The target is a DUF4254 domain-containing protein from Bacteroidota: MYLHEEGKNDPLSSEPLQQKAMEILRLVRALHDAAQADDTDLTEDTELMMEREALDILMGNALLIPGKIRANIQVEAYWLRMENAVLIKRAAMEIQSMVHQLLFRHPDWQDYADMIIEEVEQFRGLFINWVGRFDSSIDPDDGWGLFDRNT

The starting design is a 93-residue helical minibinder: SVFDDDESWIDLLFVIAEAIEEKDKDIAIKAANVLIKVLKSAGYSVKVVEEIIDYLSGYLKKSEKYNKAVEDFKKTKDPEEFLEALKEVLKEL

Modelled complex:
């Protein structure tokens, strides 16, 4: 596993997909903060513990997306870039699903949820364009057959 | 999930770096909290902290508090102590 020692010079900081990922993360952080502020009197209720777990998973997915986009610059192999892209897609889809689940118990969070869902839809559009720029001729397949469509 | 991917600490480290550059203290601390949970779950590693130091020093080399935390880690080799000190450094963004 590789880390650049100088990190500061990563070329993707201006990439529109990365900017959108950070916008999603800021919205999720705002929801996560608001949810924590409302928990002042709560006890060890099973449903509350499950909700706290869901909020932490939501936050983890939102953190993972920009990290994996940045990691993608470290690889050239098409199959590796596509594997990272699949993980990014799944994290984005999970954000939407979990935000919908949270609305069941918290209809008052509708405005936050709507903003997050809309930003993920915009992310999907940018994501399609970003994946379309991968060079499918560089190591197109790892022998498992998932991404061997370059010819 | 972040706990099912043994490379997720690298993803989180990249987010911390992005947050430092943007001076987004709240995101940096949130990412650091998740990073600590991931590393604790995997078992703390001196080697991983050394890699974290190698990467983050490019972003935090002007912070005297960060430099103190790095020097302390060189003496103690205590990953948890370093990571908690890192969170305190990030609060000053």
């Amino acid at each position: 596993m590789y880390l650049h020692e100088e990190g500061k010079n990563d070329p993707l900081s201006s990439e529109p997909l990365q900017q959108k990922a950070m916008e999603i993360l800021r919205l999720v952080r705002a929801l996560h903060d608001a949810a924590q502020a409302d928990d002042t009197d709560l006890t060890e209720d099973t449903e509350l513990m499950m909700e706290r777990e869901a909020l932490d998973i939501l936050m983890g997915n939102a953190l993972l997306i920009p990290g994996k986009i940045r990691a993608n610059i470290q690889v050239e192999a098409y199959w590796l870039r596509m594997e990272n892209a699949v993980l990014i897609k799944r994290a984005a889809m999970e954000i939407q699903s979990m935000v919908h689940q949270l609305l069941f118990r918290h209809p008052d969070w509708q405005d936050y949820a709507d903003m997050i869902i809309e930003e993920v839809e915009q992310f999907r559009g940018l994501f399609i364009n970003w994946v379309g720029r991968f060079d499918s001729s560089i190591d197109p397949d790892d022998g498992w057959g998932l991404f061997d469509r370059n010819t | 999930s972040v706990f099912d991917d043994d490379e997720s600490w690298i993803d989180l480290l990249f987010v911390i770096a992005e947050a430092i550059e943007e001076k987004d203290k709240d995101i940096a601390i949130k990412a650091a909290n998740v990073l600590i949970k991931v590393l604790k779950s995997a078992g703390y590693s001196v080697k991983v902290v050394e890699e974290i130091i190698d990467y983050l020093s490019g972003y935090l080399k002007k912070s005297e508090k960060y430099n103190k935390a790095v020097e302390d880690f060189k003496k103690t080799k205590d990953p948890e102590e370093f990571l908690e000190a890192l969170k305190e450094v990030l609060k000053e963004l």

All structures and binding effects here come from computer modelling, not measurement.

The binder's first helix crosses a helical face of the target, with Asp11, Leu12, Phe14 and Val15 covering the target's stretch from Leu63 to Ala71. Binder Glu18 pairs with target Arg70, while binder Glu22, Asp24 and Asp26 meet target Arg26 and Arg29. The second helix lies alongside, and the third reaches target His4 and Arg70.

## Trial 1

A17P, K30R and Y55V each alter a different helix. Ala17 grazes target Arg70, Lys30 engages target Arg29, His32, Asp33 and Met59, and Tyr55 rests against target His4.

The predicted effect is negative, and the variant cannot be placed reliably. Proline may disrupt the first helix, though its effect is not isolated.

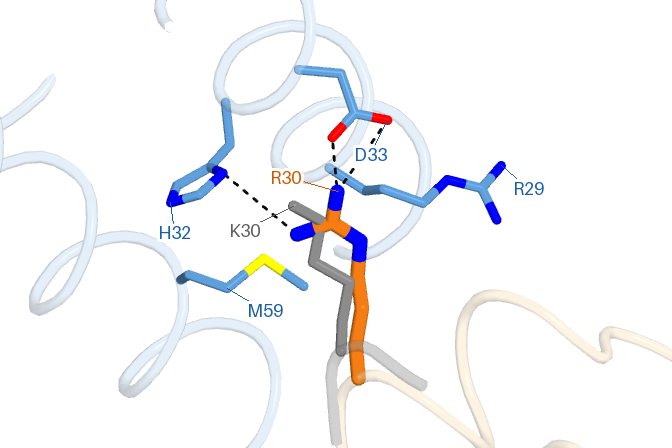
K30R near target Arg29, His32 and Asp33, with the old side chain gray, the new one orange and target residues blue. These views use one predicted model apiece and draw its polar contacts as dashes; only those that persist from model to model count as bonds in the text.

## Trial 2

F14Y adds a hydroxyl to a ring lying against target Leu3, Gly67, Arg70 and Ala71. D24V replaces an aspartate paired with target Arg26.

A large predicted loss follows, with no dependable binding mode. Removing an acid beside the target's arginines is a plausible cause.

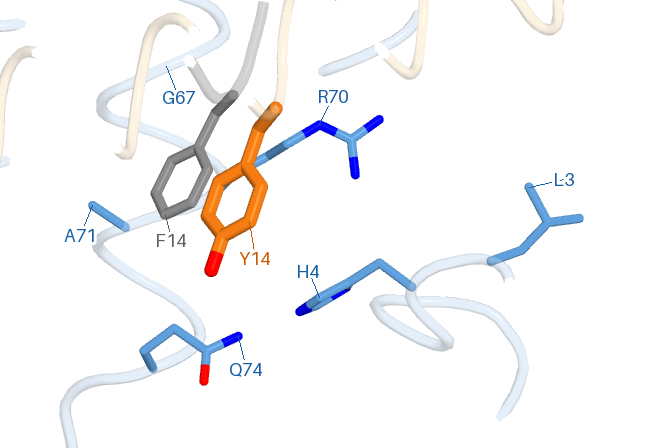
F14Y among target Leu3, Gly67, Arg70 and Ala71.

## Trial 3

The mutations are D11T, F14E and G58D. Asp11 forms a salt bridge with target Lys68, Phe14 covers target Gly67 and Ala71, and Gly58 has no lasting contact.

The set is predicted to be strongly deleterious, and its placement is uncertain. A carboxylate probably substitutes poorly for a ring over these small, uncharged residues.

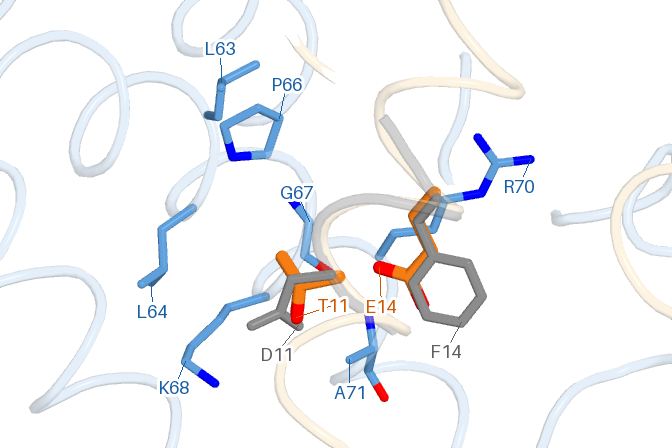
D11T and F14E overlaid on the earlier pose, near target Gly67, Lys68 and Ala71.

## Trial 4

L12D, V15A and Y55T come together. Leu12 and Val15 share target Leu63, Val15 also meets target Pro66, and Tyr55 touches target His4.

The variant is predicted to bind far worse and finds no convincing position. Added charge and smaller side chains likely leave the nonpolar patch poorly covered.

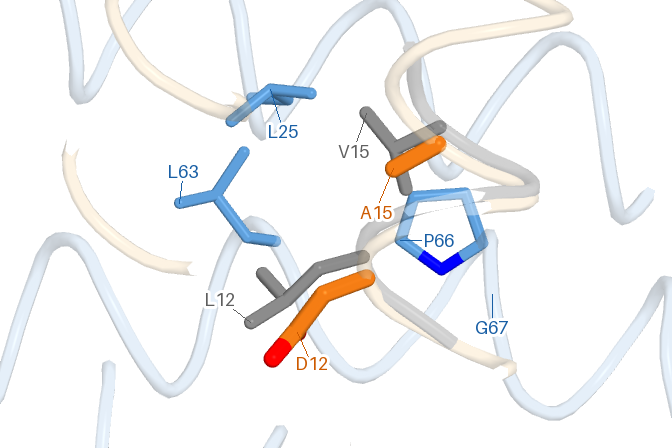
V15A and L12D overlaid on the earlier pose, near target Leu63 and Pro66.

## Trial 5

F14I exchanges the ring over target Gly67 for a branched side chain. E18K reverses a charge that pairs with target Arg70, beside Met22.

This pair underperforms badly in silico, leaving the geometry unresolved. Repulsion from the arginine and loss of the flat ring could both contribute.

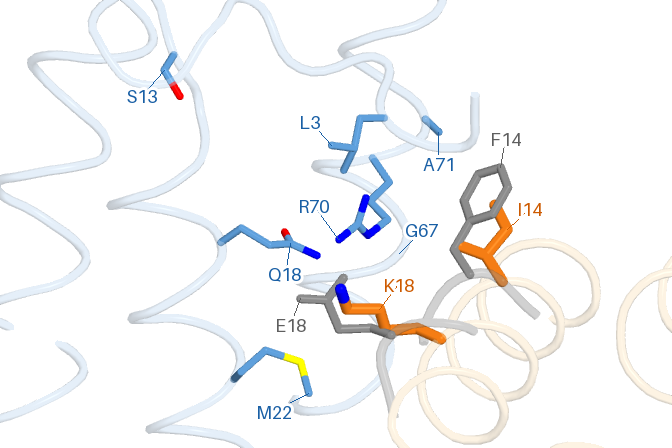
F14I and E18K near target Met22, Gly67 and Arg70.

## Trial 6

D11Y, L13V and F14Y cluster in the first helix. Asp11 contacts target Gly67 and Lys68, Leu13 has no regular partner, and Phe14 spans target Leu3, Gly67, Arg70 and Ala71.

The predicted gain is large, and this becomes the working design. Tyr11 spreads across target Leu64, Gly67, Lys68 and Ala71, while Val13 reaches target Leu3. Tyr14 keeps the ring's contacts and hydrogen-bonds to target Gln74, although binder Tyr59 loses its bond to target Arg70.

Glycine leaves room on a helix surface for broad rings, so wider packing plausibly outweighs the lost Lys68 salt bridge. No mutation earns sole credit, but the presence of F14Y here points toward D24V as the problem in trial 2.

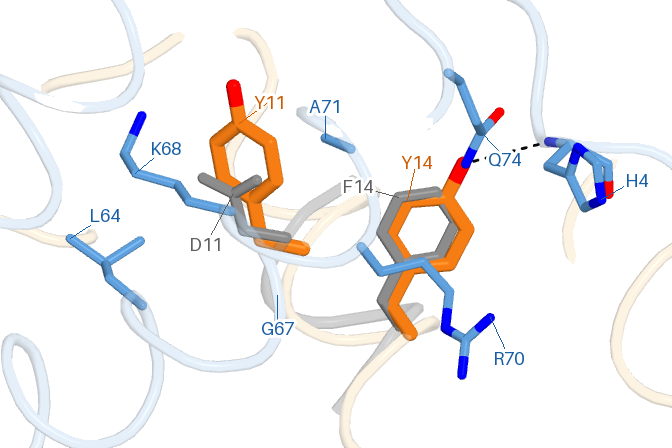
F14Y and D11Y near target Leu64, Gly67, Lys68, Ala71 and Gln74.

## Trial 7

E18D shortens an acid that contacts target Gln18, Met22 and Arg70. E21K reverses the charge of a residue with no stable partner.

The pair is predicted to be beneficial and is carried forward. Asp18 keeps the bonds to target Gln18 and Arg70, and Lys21 pairs with target Asp10. Binder Phe3 gains target Gly60 and Leu64, while a few other contacts lapse. The new salt bridge may help, but the picture is mixed: Asp18 sits near target Asp10 and Lys21 near target Arg70, both like-charge encounters.

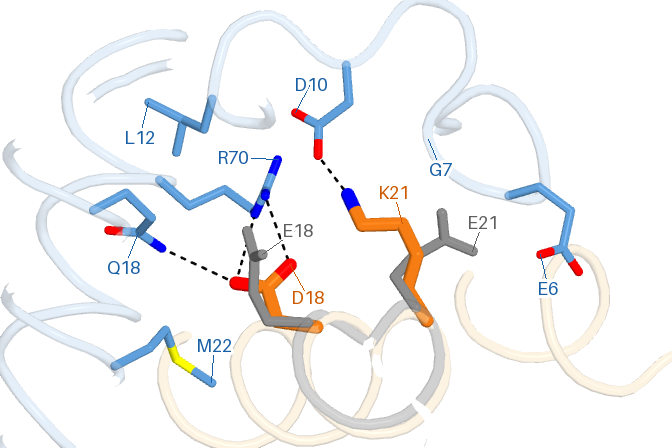
E18D and E21K near target Asp10, Gln18 and Arg70.

## Trial 8

Y11D and Y14F revert the tyrosines covering target Gly67 and Ala71, and E22L replaces an acid paired with target Arg26.

The predicted effect is strongly negative. Asp11 regains its salt bridge but gives up target Leu64 and Ala71, Phe14 lacks the bond to target Gln74, and Leu22 turns to target Met22. This fits a preference for a ring at position 11, though the broken Arg26 pairing may matter too.

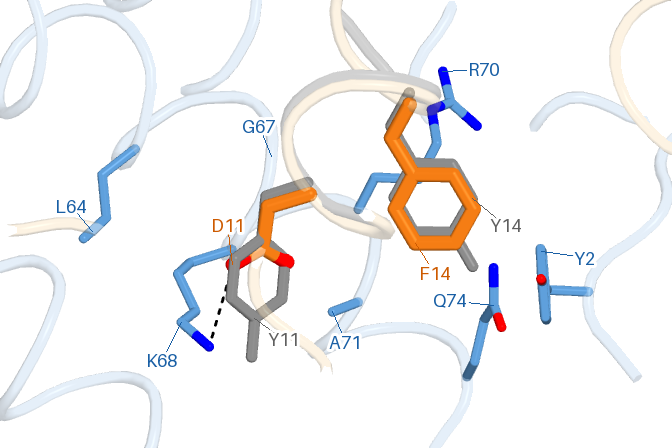
Y14F and Y11D near target Leu64, Lys68, Ala71 and Gln74.

## Trial 9

This trial combines Y11F, D18G, K21R and Y55K. Tyr11 hydrogen-bonds to target Lys68, Asp18 and Lys21 pair with target Arg70 and Asp10 respectively, and Tyr55 touches target Leu3.

Predicted binding is much worse. The binder sits differently, with Phe11 against target Leu31, Ala34, Trp109 and Tyr112 and the other mutated residues disengaged. Losing the Asp18 anchor may contribute, but the move obscures individual effects.

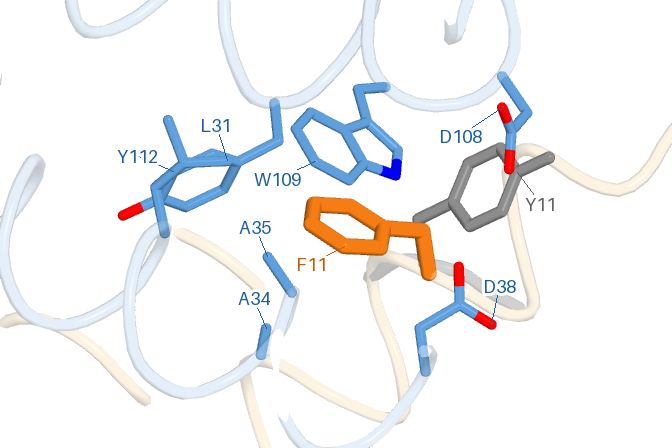
Y11F near target Leu31, Trp109 and Tyr112, with the old binder overlaid on the new pose.

## Trial 10

L12D, K21R and E22D change residues that meet target Leu63, Asp10 and Arg26, respectively.

The result is a large predicted loss without a trustworthy pose. Two mutations preserve charge, so suspicion falls on Asp12 facing a nonpolar surface, as in trial 4.

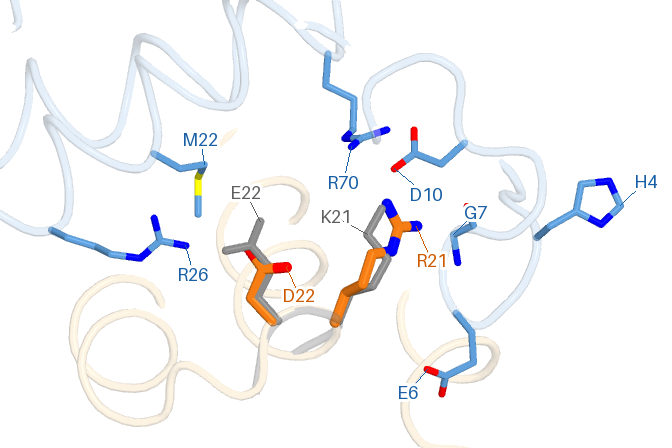
K21R and E22D overlaid on the earlier pose, near target Asp10 and Arg26.

## Trial 11

K30E reverses a lysine that bonds to target His32 and Asp33 and lies along Arg29 and Met59. V48I alters a residue outside the interface.

The pair is predicted to be neutral and is not kept. Glu30 pairs with target Arg29 and still touches Met59, so one salt bridge seems to replace another.

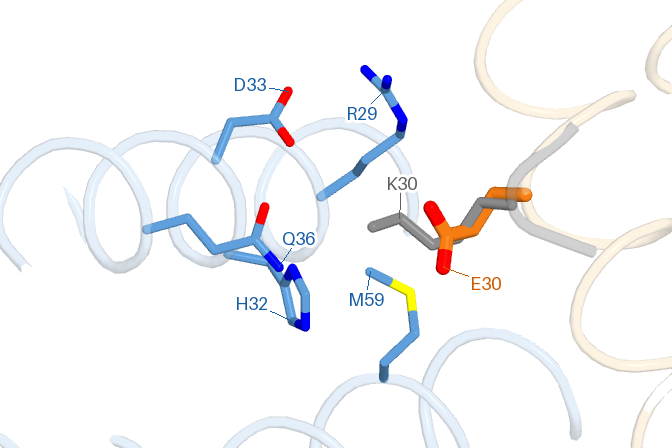
K30E near target Arg29, Asp33 and Met59.

## Trial 12

K30E returns with L12F and Y55H. Lys30 pairs with target Asp33, Leu12 touches target Leu63, and Tyr55 touches target Leu3.

The variant underperforms in silico, and the binder shifts. Phe12 retains target Leu63, Glu30 lies against target Arg29 without a salt bridge, and His55 disengages. Since K30E is tolerated in trial 11, the bulkier Phe12 or the lost tyrosine is the likelier cause.

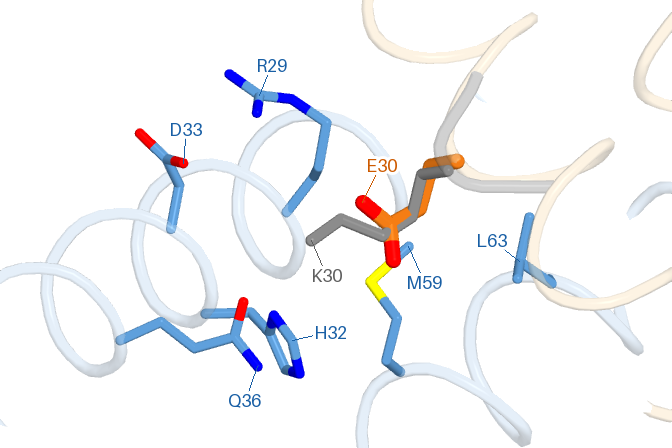
K30E near target Arg29, Met59 and Leu63.

## Trial 13

V15T, K30E, V34S and V70A are applied together. Val15 touches target Leu63 and Pro66, Lys30 pairs with target Asp33, Val34 meets target Leu63, and Val70 makes no target contact.

This set outperforms the working design in silico and replaces it. Thr15 stays against target Pro66 and hydrogen-bonds to the target backbone at Leu63 and Gly67. Glu30 lies along target Arg29, Met59 and Leu63, Ser34 only brushes that leucine, and Ala70 remains uninvolved. Binder Leu12 moves to target Leu64.

Threonine keeps valine's shape while adding a hydroxyl, making its backbone bonds an appealing explanation, though no variant isolates them.

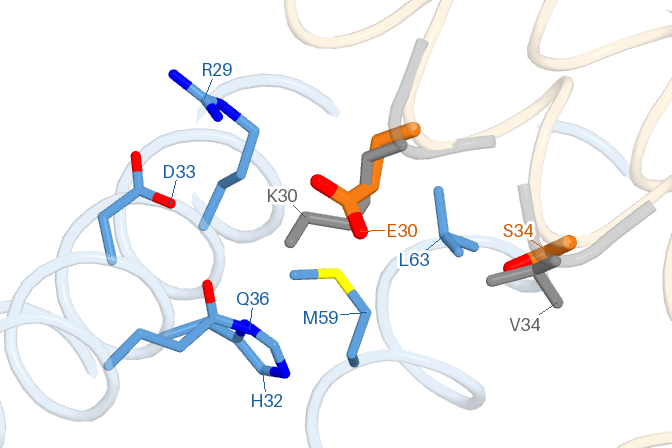
K30E and V34S near target Arg29, Met59 and Leu63.

## Trial 14

V2T alters a loop residue touching target Ile57, Gly60 and Asn61. I10Y enlarges a side chain beside target Tyr2 and Leu3.

Together they are predicted to be deleterious. Tyr10 keeps the same neighbours and new backbone hydrogen bonds appear nearby, but Thr2 lets go of the target. The lost valine packing may outweigh those additions.

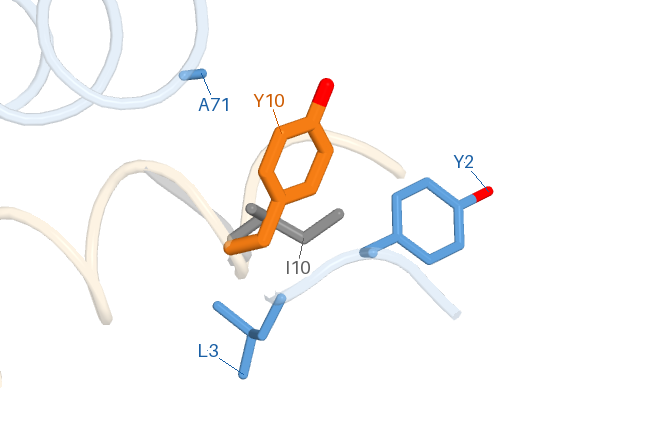
I10Y beside target Tyr2 and Leu3.

## Trial 15

The mutations are A17N, D18E, A19E and E22Q. Ala17 and Ala19 lightly contact target Arg70 and Met22, respectively. Asp18 pairs with target Arg70, and Glu22 bonds to target Gln19 and Arg26.

The predicted loss is large, and no clear arrangement emerges. Replacing the alanines may crowd the interface, and glutamine cannot preserve the salt bridge.

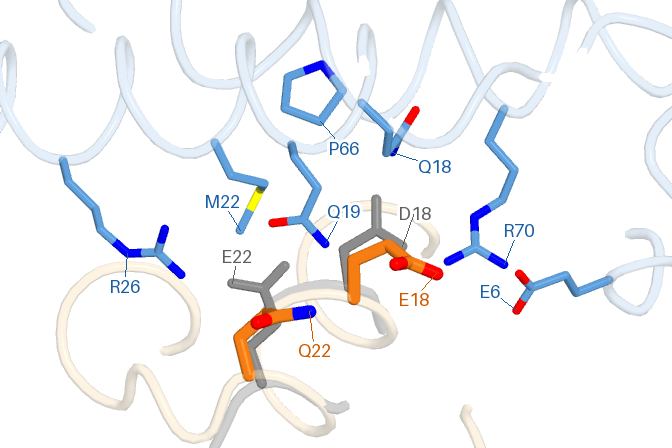
D18E and E22Q overlaid on the earlier pose, near target Gln19, Arg26 and Arg70.

## Trial 16

W9E, L12Q and E51D change residues on two helices. Trp9 lies against target Tyr2 and Leu3, and Leu12 against target Leu64. Glu51 touches target Met1 and bonds to the Tyr2 backbone.

The variant is predicted to bind far worse. All three new residues disengage as the binder shifts. The polar replacements probably cannot reproduce the nonpolar packing, and Asp51 may be too short.

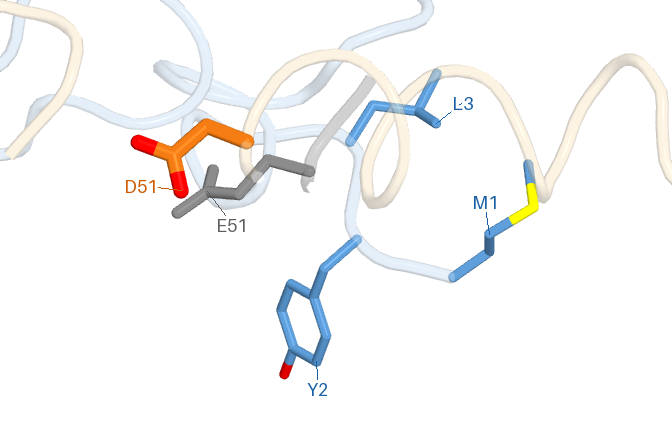
E51D near target Met1, Tyr2 and Leu3.

## What the predictions favor

The best design comes from trial 13 and is predicted to bind far better than the start. It carries D11Y, L13V, F14Y, V15T, E18D, E21K, K30E, V34S and V70A: SVFDDDESWIYLVYTIADAIKEKDKDIAIEAANSLIKVLKSAGYSVKVVEEIIDYLSGYLKKSEKYNKAAEDFKKTKDPEEFLEALKEVLKEL

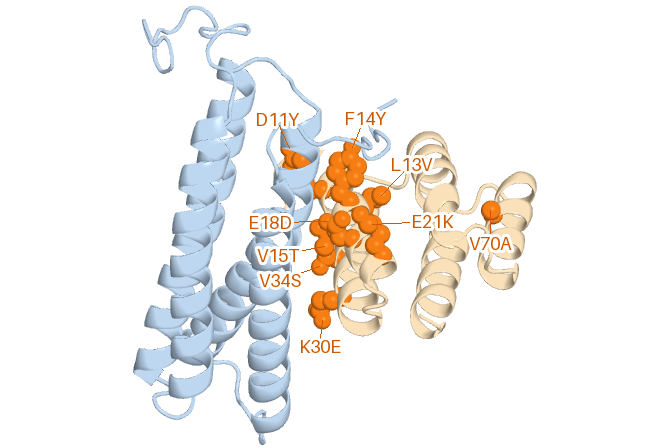
The final complex, with the target pale blue, the binder pale orange and side chains that differ from the start as orange spheres.

Because mutations always come in groups, preferences at single positions are inferences. The predictions favor tyrosines at binder positions 11 and 14 over target Gly67 and Ala71, with threonine at 15 bonding to the adjacent target backbone. The bond to target Gln74 appears dispensable, since the best design lacks it.

Around this center, they favor nonpolar side chains at binder positions 2, 3 and 12 near target Gly60 and Leu64, and binder Trp9 and Tyr55 against the target's N-terminal loop. Acids at binder positions 18, 22 and 24 suit target Arg70 and Arg26, while position 30 accepts lysine or glutamate.

The predictions argue against acids at binder positions 9, 12 or 14, stripping the acids that face the target's arginines, replacing Tyr55, and putting proline or larger polar residues in place of the alanines at 17 and 19.